# Tuning a minibinder against a Brassicaceae protein

The target is a reverse transcriptase zinc-binding domain-containing protein from Brassicaceae, possibly just one domain of it. The binding site is mostly helical, with loops at its edges, and mixes nonpolar side chains with many arginines and lysines. A 68-residue minibinder meets it mainly through the binder's second and third helices.

Target: MWTANYDRLPTRARLAAWGMAISPLCPFCSNYEESRDHLFLGCEYSKEVWGGVFARCHPPSHTFTNWAELLSWIRGAPPKLILLRKLATQSTVYHLWKQRNNLIHNQTSVPAATVFHAIDKEIRNIISTRRHRKHFDKLMILWLR

Starting binder: NVVKKLFKEFKKKVKKIKKKAREEGDEDADEELFEAFMDFMEQADANGGFSDEDKDLMKEAQLEVIED

Every structure and outcome here is computed, so statements about binding are predictions untested by experiment. Each trial makes one swap in the binder and is compared with the best design so far.

## Trial 1: D30K

D30, in binder helix 2, forms a salt bridge with the target's K86. Upon swapping it for lysine, the complex is predicted to form less readily. No reliable binding arrangement emerges, probably because attraction has become repulsion. D30 stays.

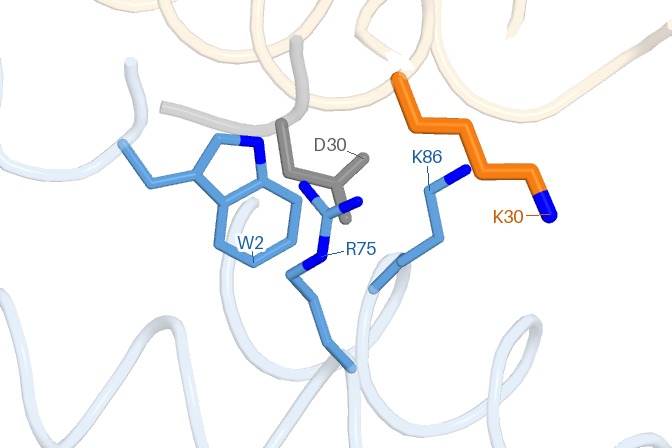
D30K near target residues R75 and K86, with the old side chain gray, the new one orange and the target's residues blue. Only one of the repeated predictions is pictured each time, with dashes for its possible hydrogen bonds; the text follows the consensus of the predictions, so the two can differ.

## Trial 2: M58Y

M58, in helix 3, rests against the target's Y94. With M58Y, the binder is predicted to grip about the same. Tyrosine keeps that contact and hydrogen-bonds to the target's E122, but binder residues F34 and M38 lose contacts, perhaps offsetting the gain. M58 stays.

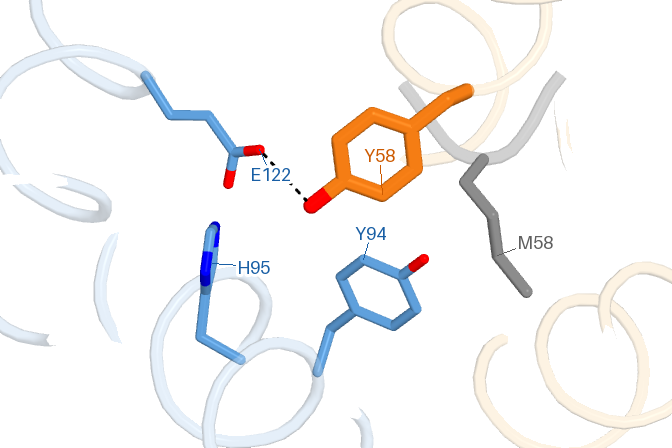
M58Y with target residues Y94, H95 and E122.

## Trial 3: I66E

I66, in helix 3, lies against the target's L83, K86 and L87. When I66E is introduced, the modelled complex is far weaker and has no dependable placement. Despite the nearby lysine, a charge probably sits poorly against two leucines. The swap is dropped.

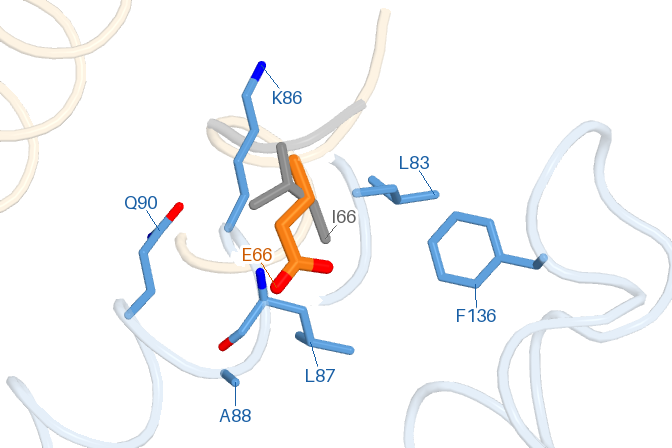
I66E, laid onto the earlier design's pose, with target residues L83, K86 and L87.

## Trial 4: D39P

D39, in helix 2, pairs with the target's R8. Upon the swap to proline, the complex is expected to form less readily, and its geometry is uncertain. Proline cannot make the salt bridge and tends to disrupt helices; either could be responsible. D39 stays.

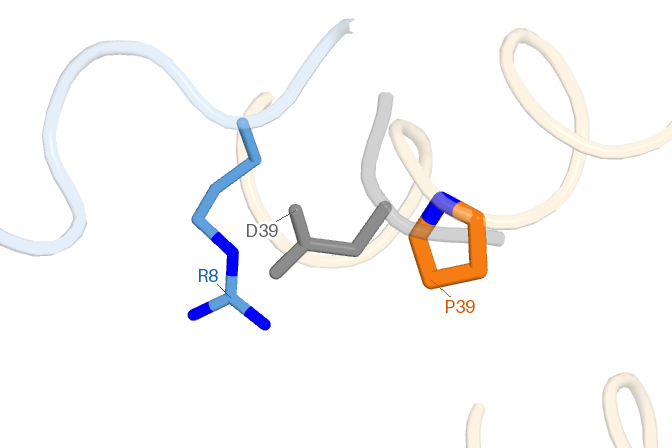
D39P, laid onto the earlier design's pose, with target residue R8.

## Trial 5: E42I

E42, in helix 2, only grazes the target's R8. With E42I, the predicted grip is far better. Isoleucine settles against the target's L9, P10 and W97, apparently covering a nonpolar patch that glutamate leaves unused. Binder Q62 also gains a backbone hydrogen bond with the target's Q90. E42I is carried forward.

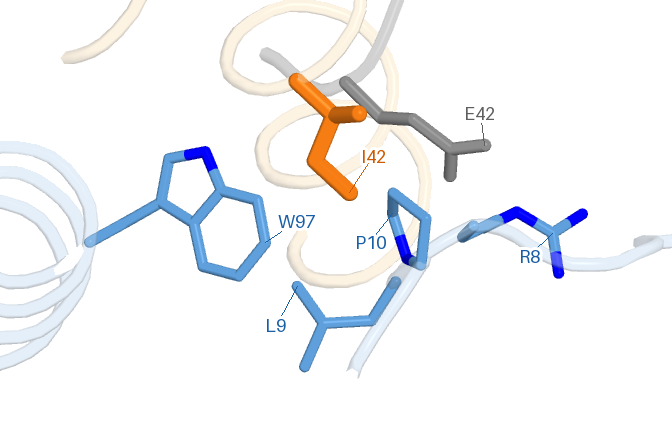
E42I with target residues R8, L9, P10 and W97.

## Trial 6: K59Y

K59, in helix 3, leans on the target's I126. When K59Y is introduced, the computed complex is weaker. Tyrosine touches the target's N125 and I126, and new salt bridges appear nearby, but binder M38 and M41 lose nonpolar contacts. The ring may shift the binder away from its central patch. K59 stays.

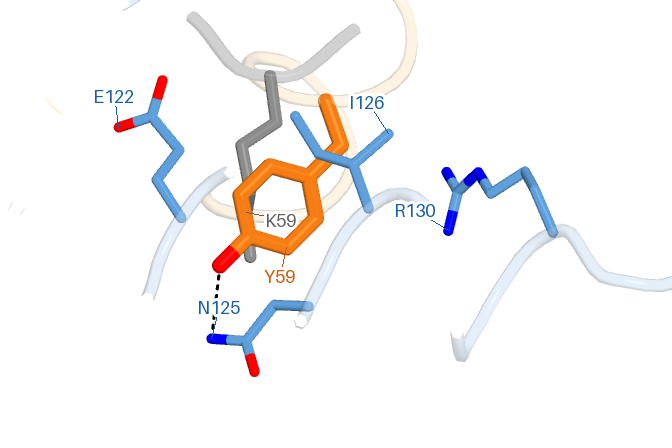
K59Y with target residues N125, I126 and R130.

## Trial 7: Q62M

Q62, in helix 3, makes a backbone hydrogen bond with the target's Q90. Upon the swap to methionine, the complex is predicted to form more readily. The bond remains, and methionine nestles among the target's L87, Q90, S91, Y94 and E122. A flexible nonpolar chain seems to fill this pocket better than an amide. Q62M joins E42I in the best design so far.

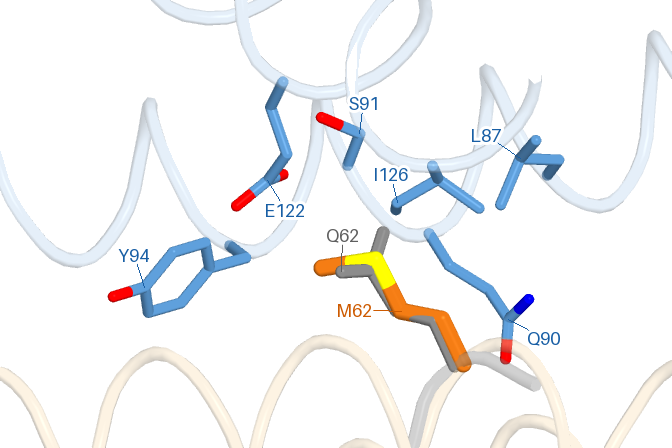
Q62M with target residues L87, Q90, S91, Y94 and E122.

## Trial 8: I42E

I42 now sits against the target's L9 and P10. With I42E restoring the original residue, the modelled grip is far worse. Glutamate reaches only P10, and binder K59 loses a hydrogen bond to the target's N125. The reversal supports the inference that this patch favors a nonpolar partner. I42 stays.

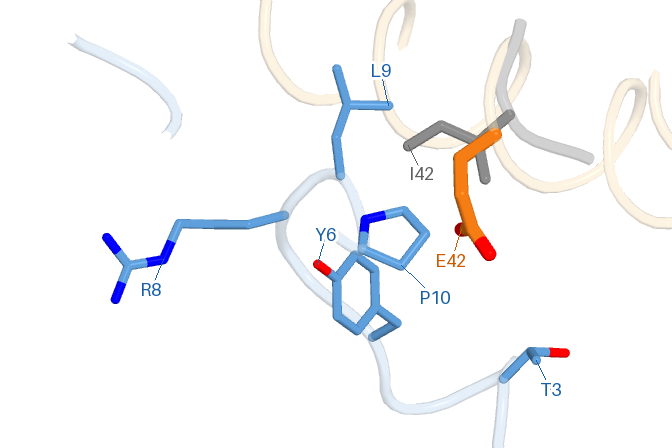
I42E with target residues R8, L9 and P10.

## Trial 9: E31N

E31, in helix 2, touches the target's L71. When E31N is introduced, the predicted complex is weaker. Asparagine keeps that contact and adds a hydrogen bond to the target's W67, so the contacts do not explain the decline. The lost negative charge may matter. E31 stays.

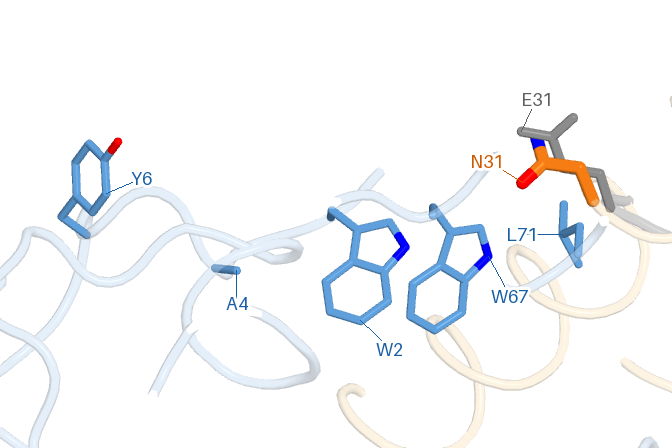
E31N with target residues W67 and L71.

## Trial 10: M62W

M62 occupies the pocket lined by the target's L87, Q90, S91, Y94 and E122. Upon the swap to tryptophan, the complex is expected to form far less readily. The ring reaches the target's I126 but loses L87 and the backbone hydrogen bond, while binder K59 and L63 each lose a contact. Tryptophan is probably too bulky. M62 stays.

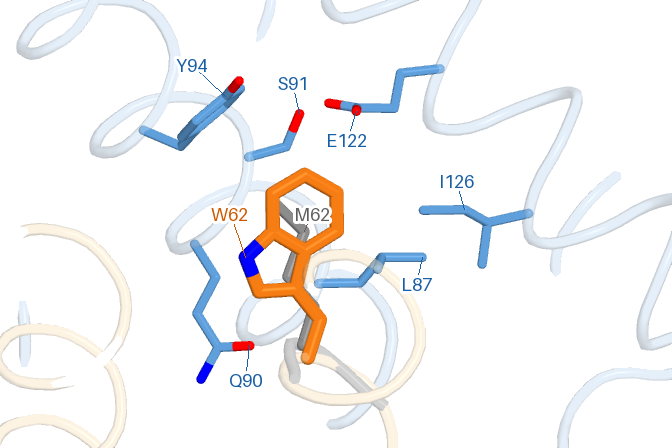
M62W with target residues Q90, S91, Y94, E122 and I126.

## Trial 11: E31K

E31 again starts beside the target's L71. With E31K, the predicted grip is far worse, and the binder finds no convincing placement. A neutral residue here costs something and a positive one costs more, suggesting that the basic target surface favors an acid. E31 stays.

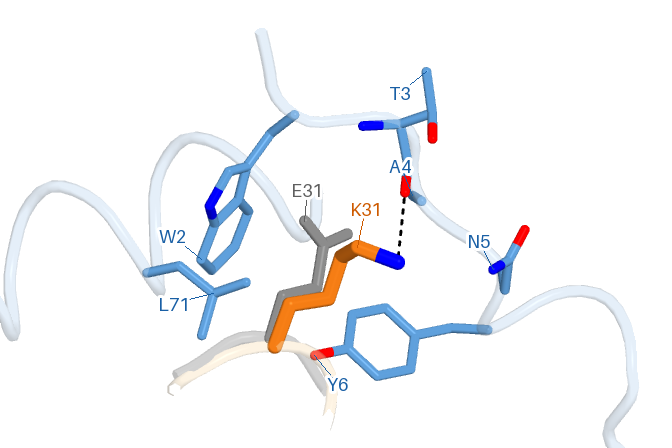
E31K with target residues Y6 and L71.

## Trial 12: F34L

F34, in helix 2, contacts the target's L71, I74, K86, T89 and Q90. When F34L is introduced, the modelled complex is about as tight. Leucine trades those partners for the target's W67. Binder F37 gains contact with the target's Y94, and E27 a backbone hydrogen bond with its R75, which may compensate. F34 stays.

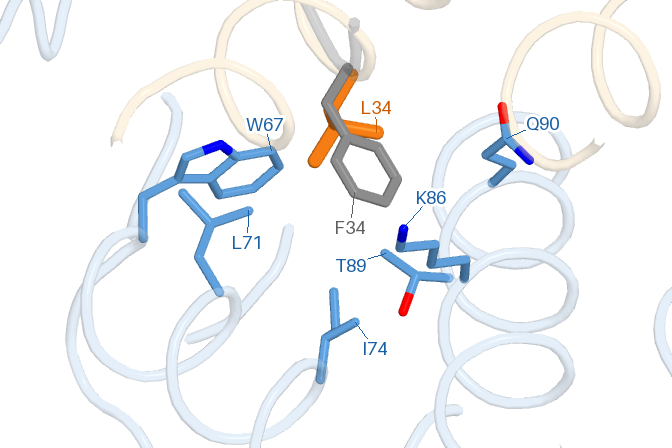
F34L with target residues W67, L71, I74 and T89.

## Trial 13: M38K

M38, in helix 2, lies against the target's W67 and V93. Upon the swap to lysine, the complex is predicted to form far less readily. Lysine keeps both contacts but brings its charge close to the target's R36. Repulsion in a largely nonpolar setting is the likely cost. M38 stays.

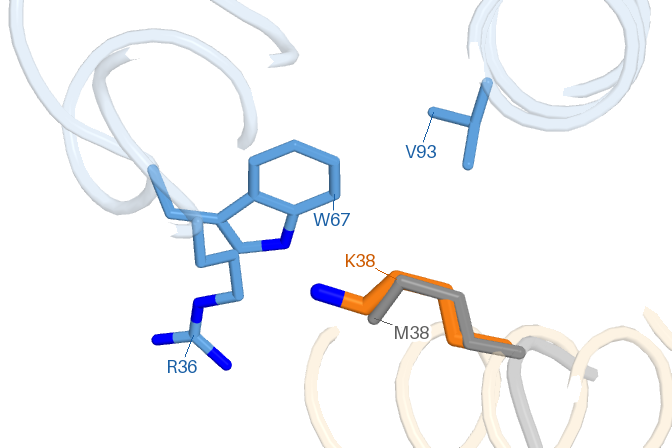
M38K with target residues R36, W67 and V93.

## Trial 14: F34Y

F34 sits among the target's L71, I74, K86, T89 and Q90. With F34Y, the computed grip is far worse. Tyrosine keeps most of these contacts and hydrogen-bonds to the backbone of K86, while binder D30 loses its salt bridge to that lysine. Since leucine is tolerated, the added hydroxyl's bulk or polarity is the probable problem. F34 stays.

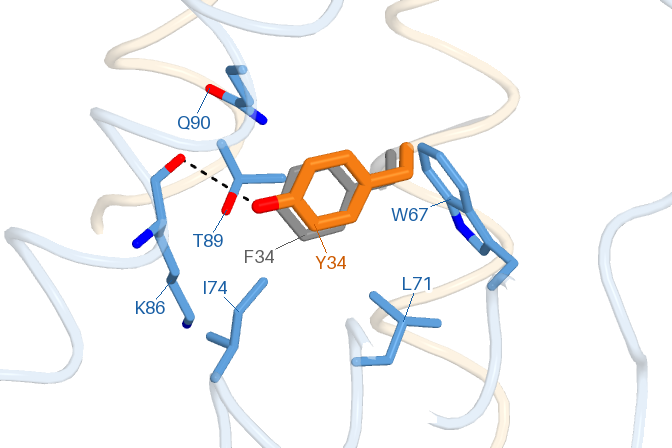
F34Y with target residues W67, L71, I74, K86 and T89.

## Trial 15: I66A

I66 rests on the target's L83, K86 and L87. When I66A is introduced, the predicted complex is tighter. Alanine touches only K86 and L87, and binder M62 loses contact with L87, so added contacts cannot explain the gain. A small side chain may relieve crowding without introducing a charge as glutamate does. I66A is carried forward with E42I and Q62M.

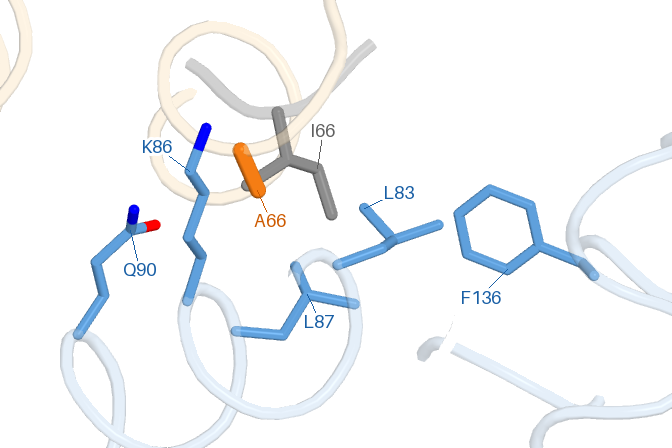
I66A with target residues L83, K86 and L87.

## Trial 16: F37L

F37, in helix 2, lies against the target's Q90. Upon the swap to leucine, the complex is expected to form less readily. Leucine still touches Q90, but binder F34 slips away from the target's L71, I74 and T89. The ring at 37 may help position its neighbor. F37 stays.

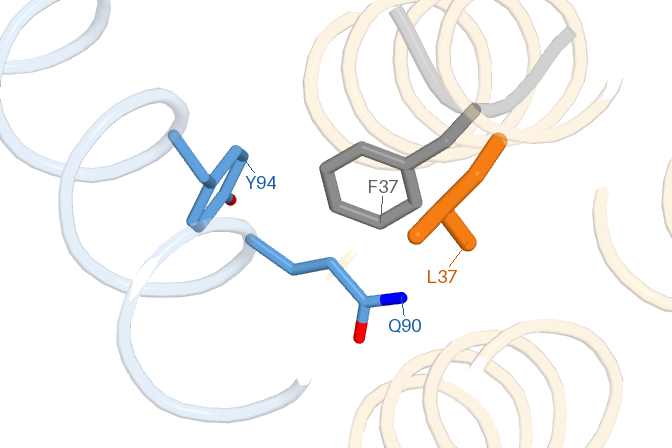
F37L with target residues Q90 and Y94.

## Trial 17: K13R

K13, in helix 1, places a positive charge near the target's R8. With K13R, the predicted grip is about the same. Arginine leaves like charges close together, which plausibly explains the lack of change. K13 stays.

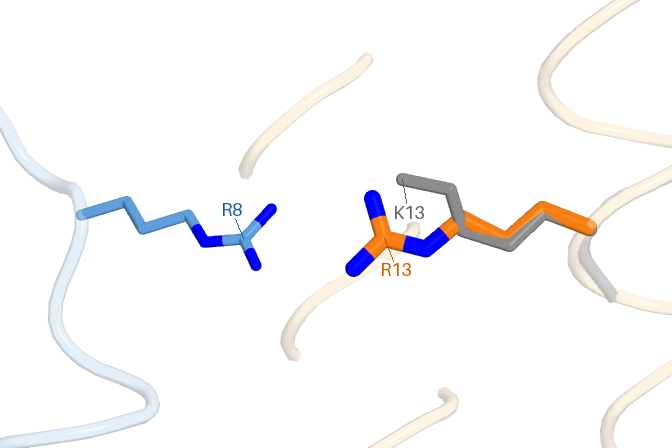
K13R with target residue R8.

## Trial 18: Q43A

Q43, in helix 2, has no lasting contact with the target. When Q43A is introduced, the modelled complex is essentially no different. Alanine makes no lasting contact either, so this side chain probably contributes little. Q43 stays.

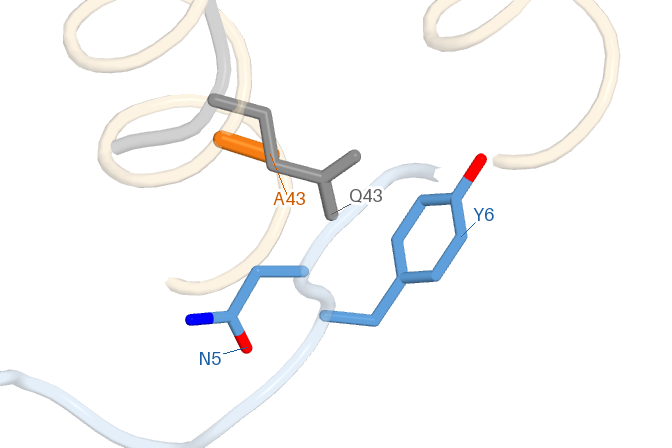
Q43A with target residues N5 and Y6.

## The resulting design

The best design overall is E42I+Q62M+I66A, predicted to bind far better than the starting one.

Final binder: NVVKKLFKEFKKKVKKIKKKAREEGDEDADEELFEAFMDFMIQADANGGFSDEDKDLMKEAMLEVAED

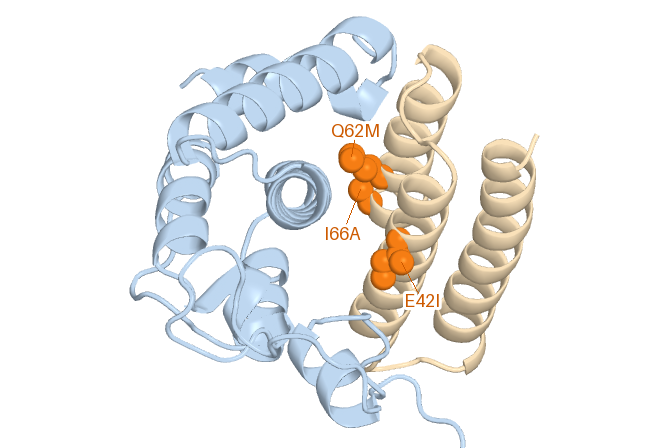
The whole final complex, with the target pale blue, the binder pale orange and the side chains that differ from the start as orange spheres.

## What this target wants

The predictions favor a nonpolar core on binder helices 2 and 3. Position 42 does best with isoleucine against the target's L9, P10 and W97, position 62 with flexible methionine beside its Q90 and Y94, and position 66 with small alanine against its K86 and L87. Binder F34, F37 and M38 support this core, with leucine tolerated at 34 but less suitable at 37.

Around the core, the predictions favor keeping acids at binder positions 30, 31 and 39 to complement the basic target. They disfavor lysine at 30, 31 and 38, glutamate at 42 and 66, proline at 39, tyrosine at 34 and 59, and tryptophan at 62. An extra hydrogen bond brings no predicted gain at 31, 34 or 58, so matching each side chain's size and charge to its surroundings appears to matter more than adding contacts.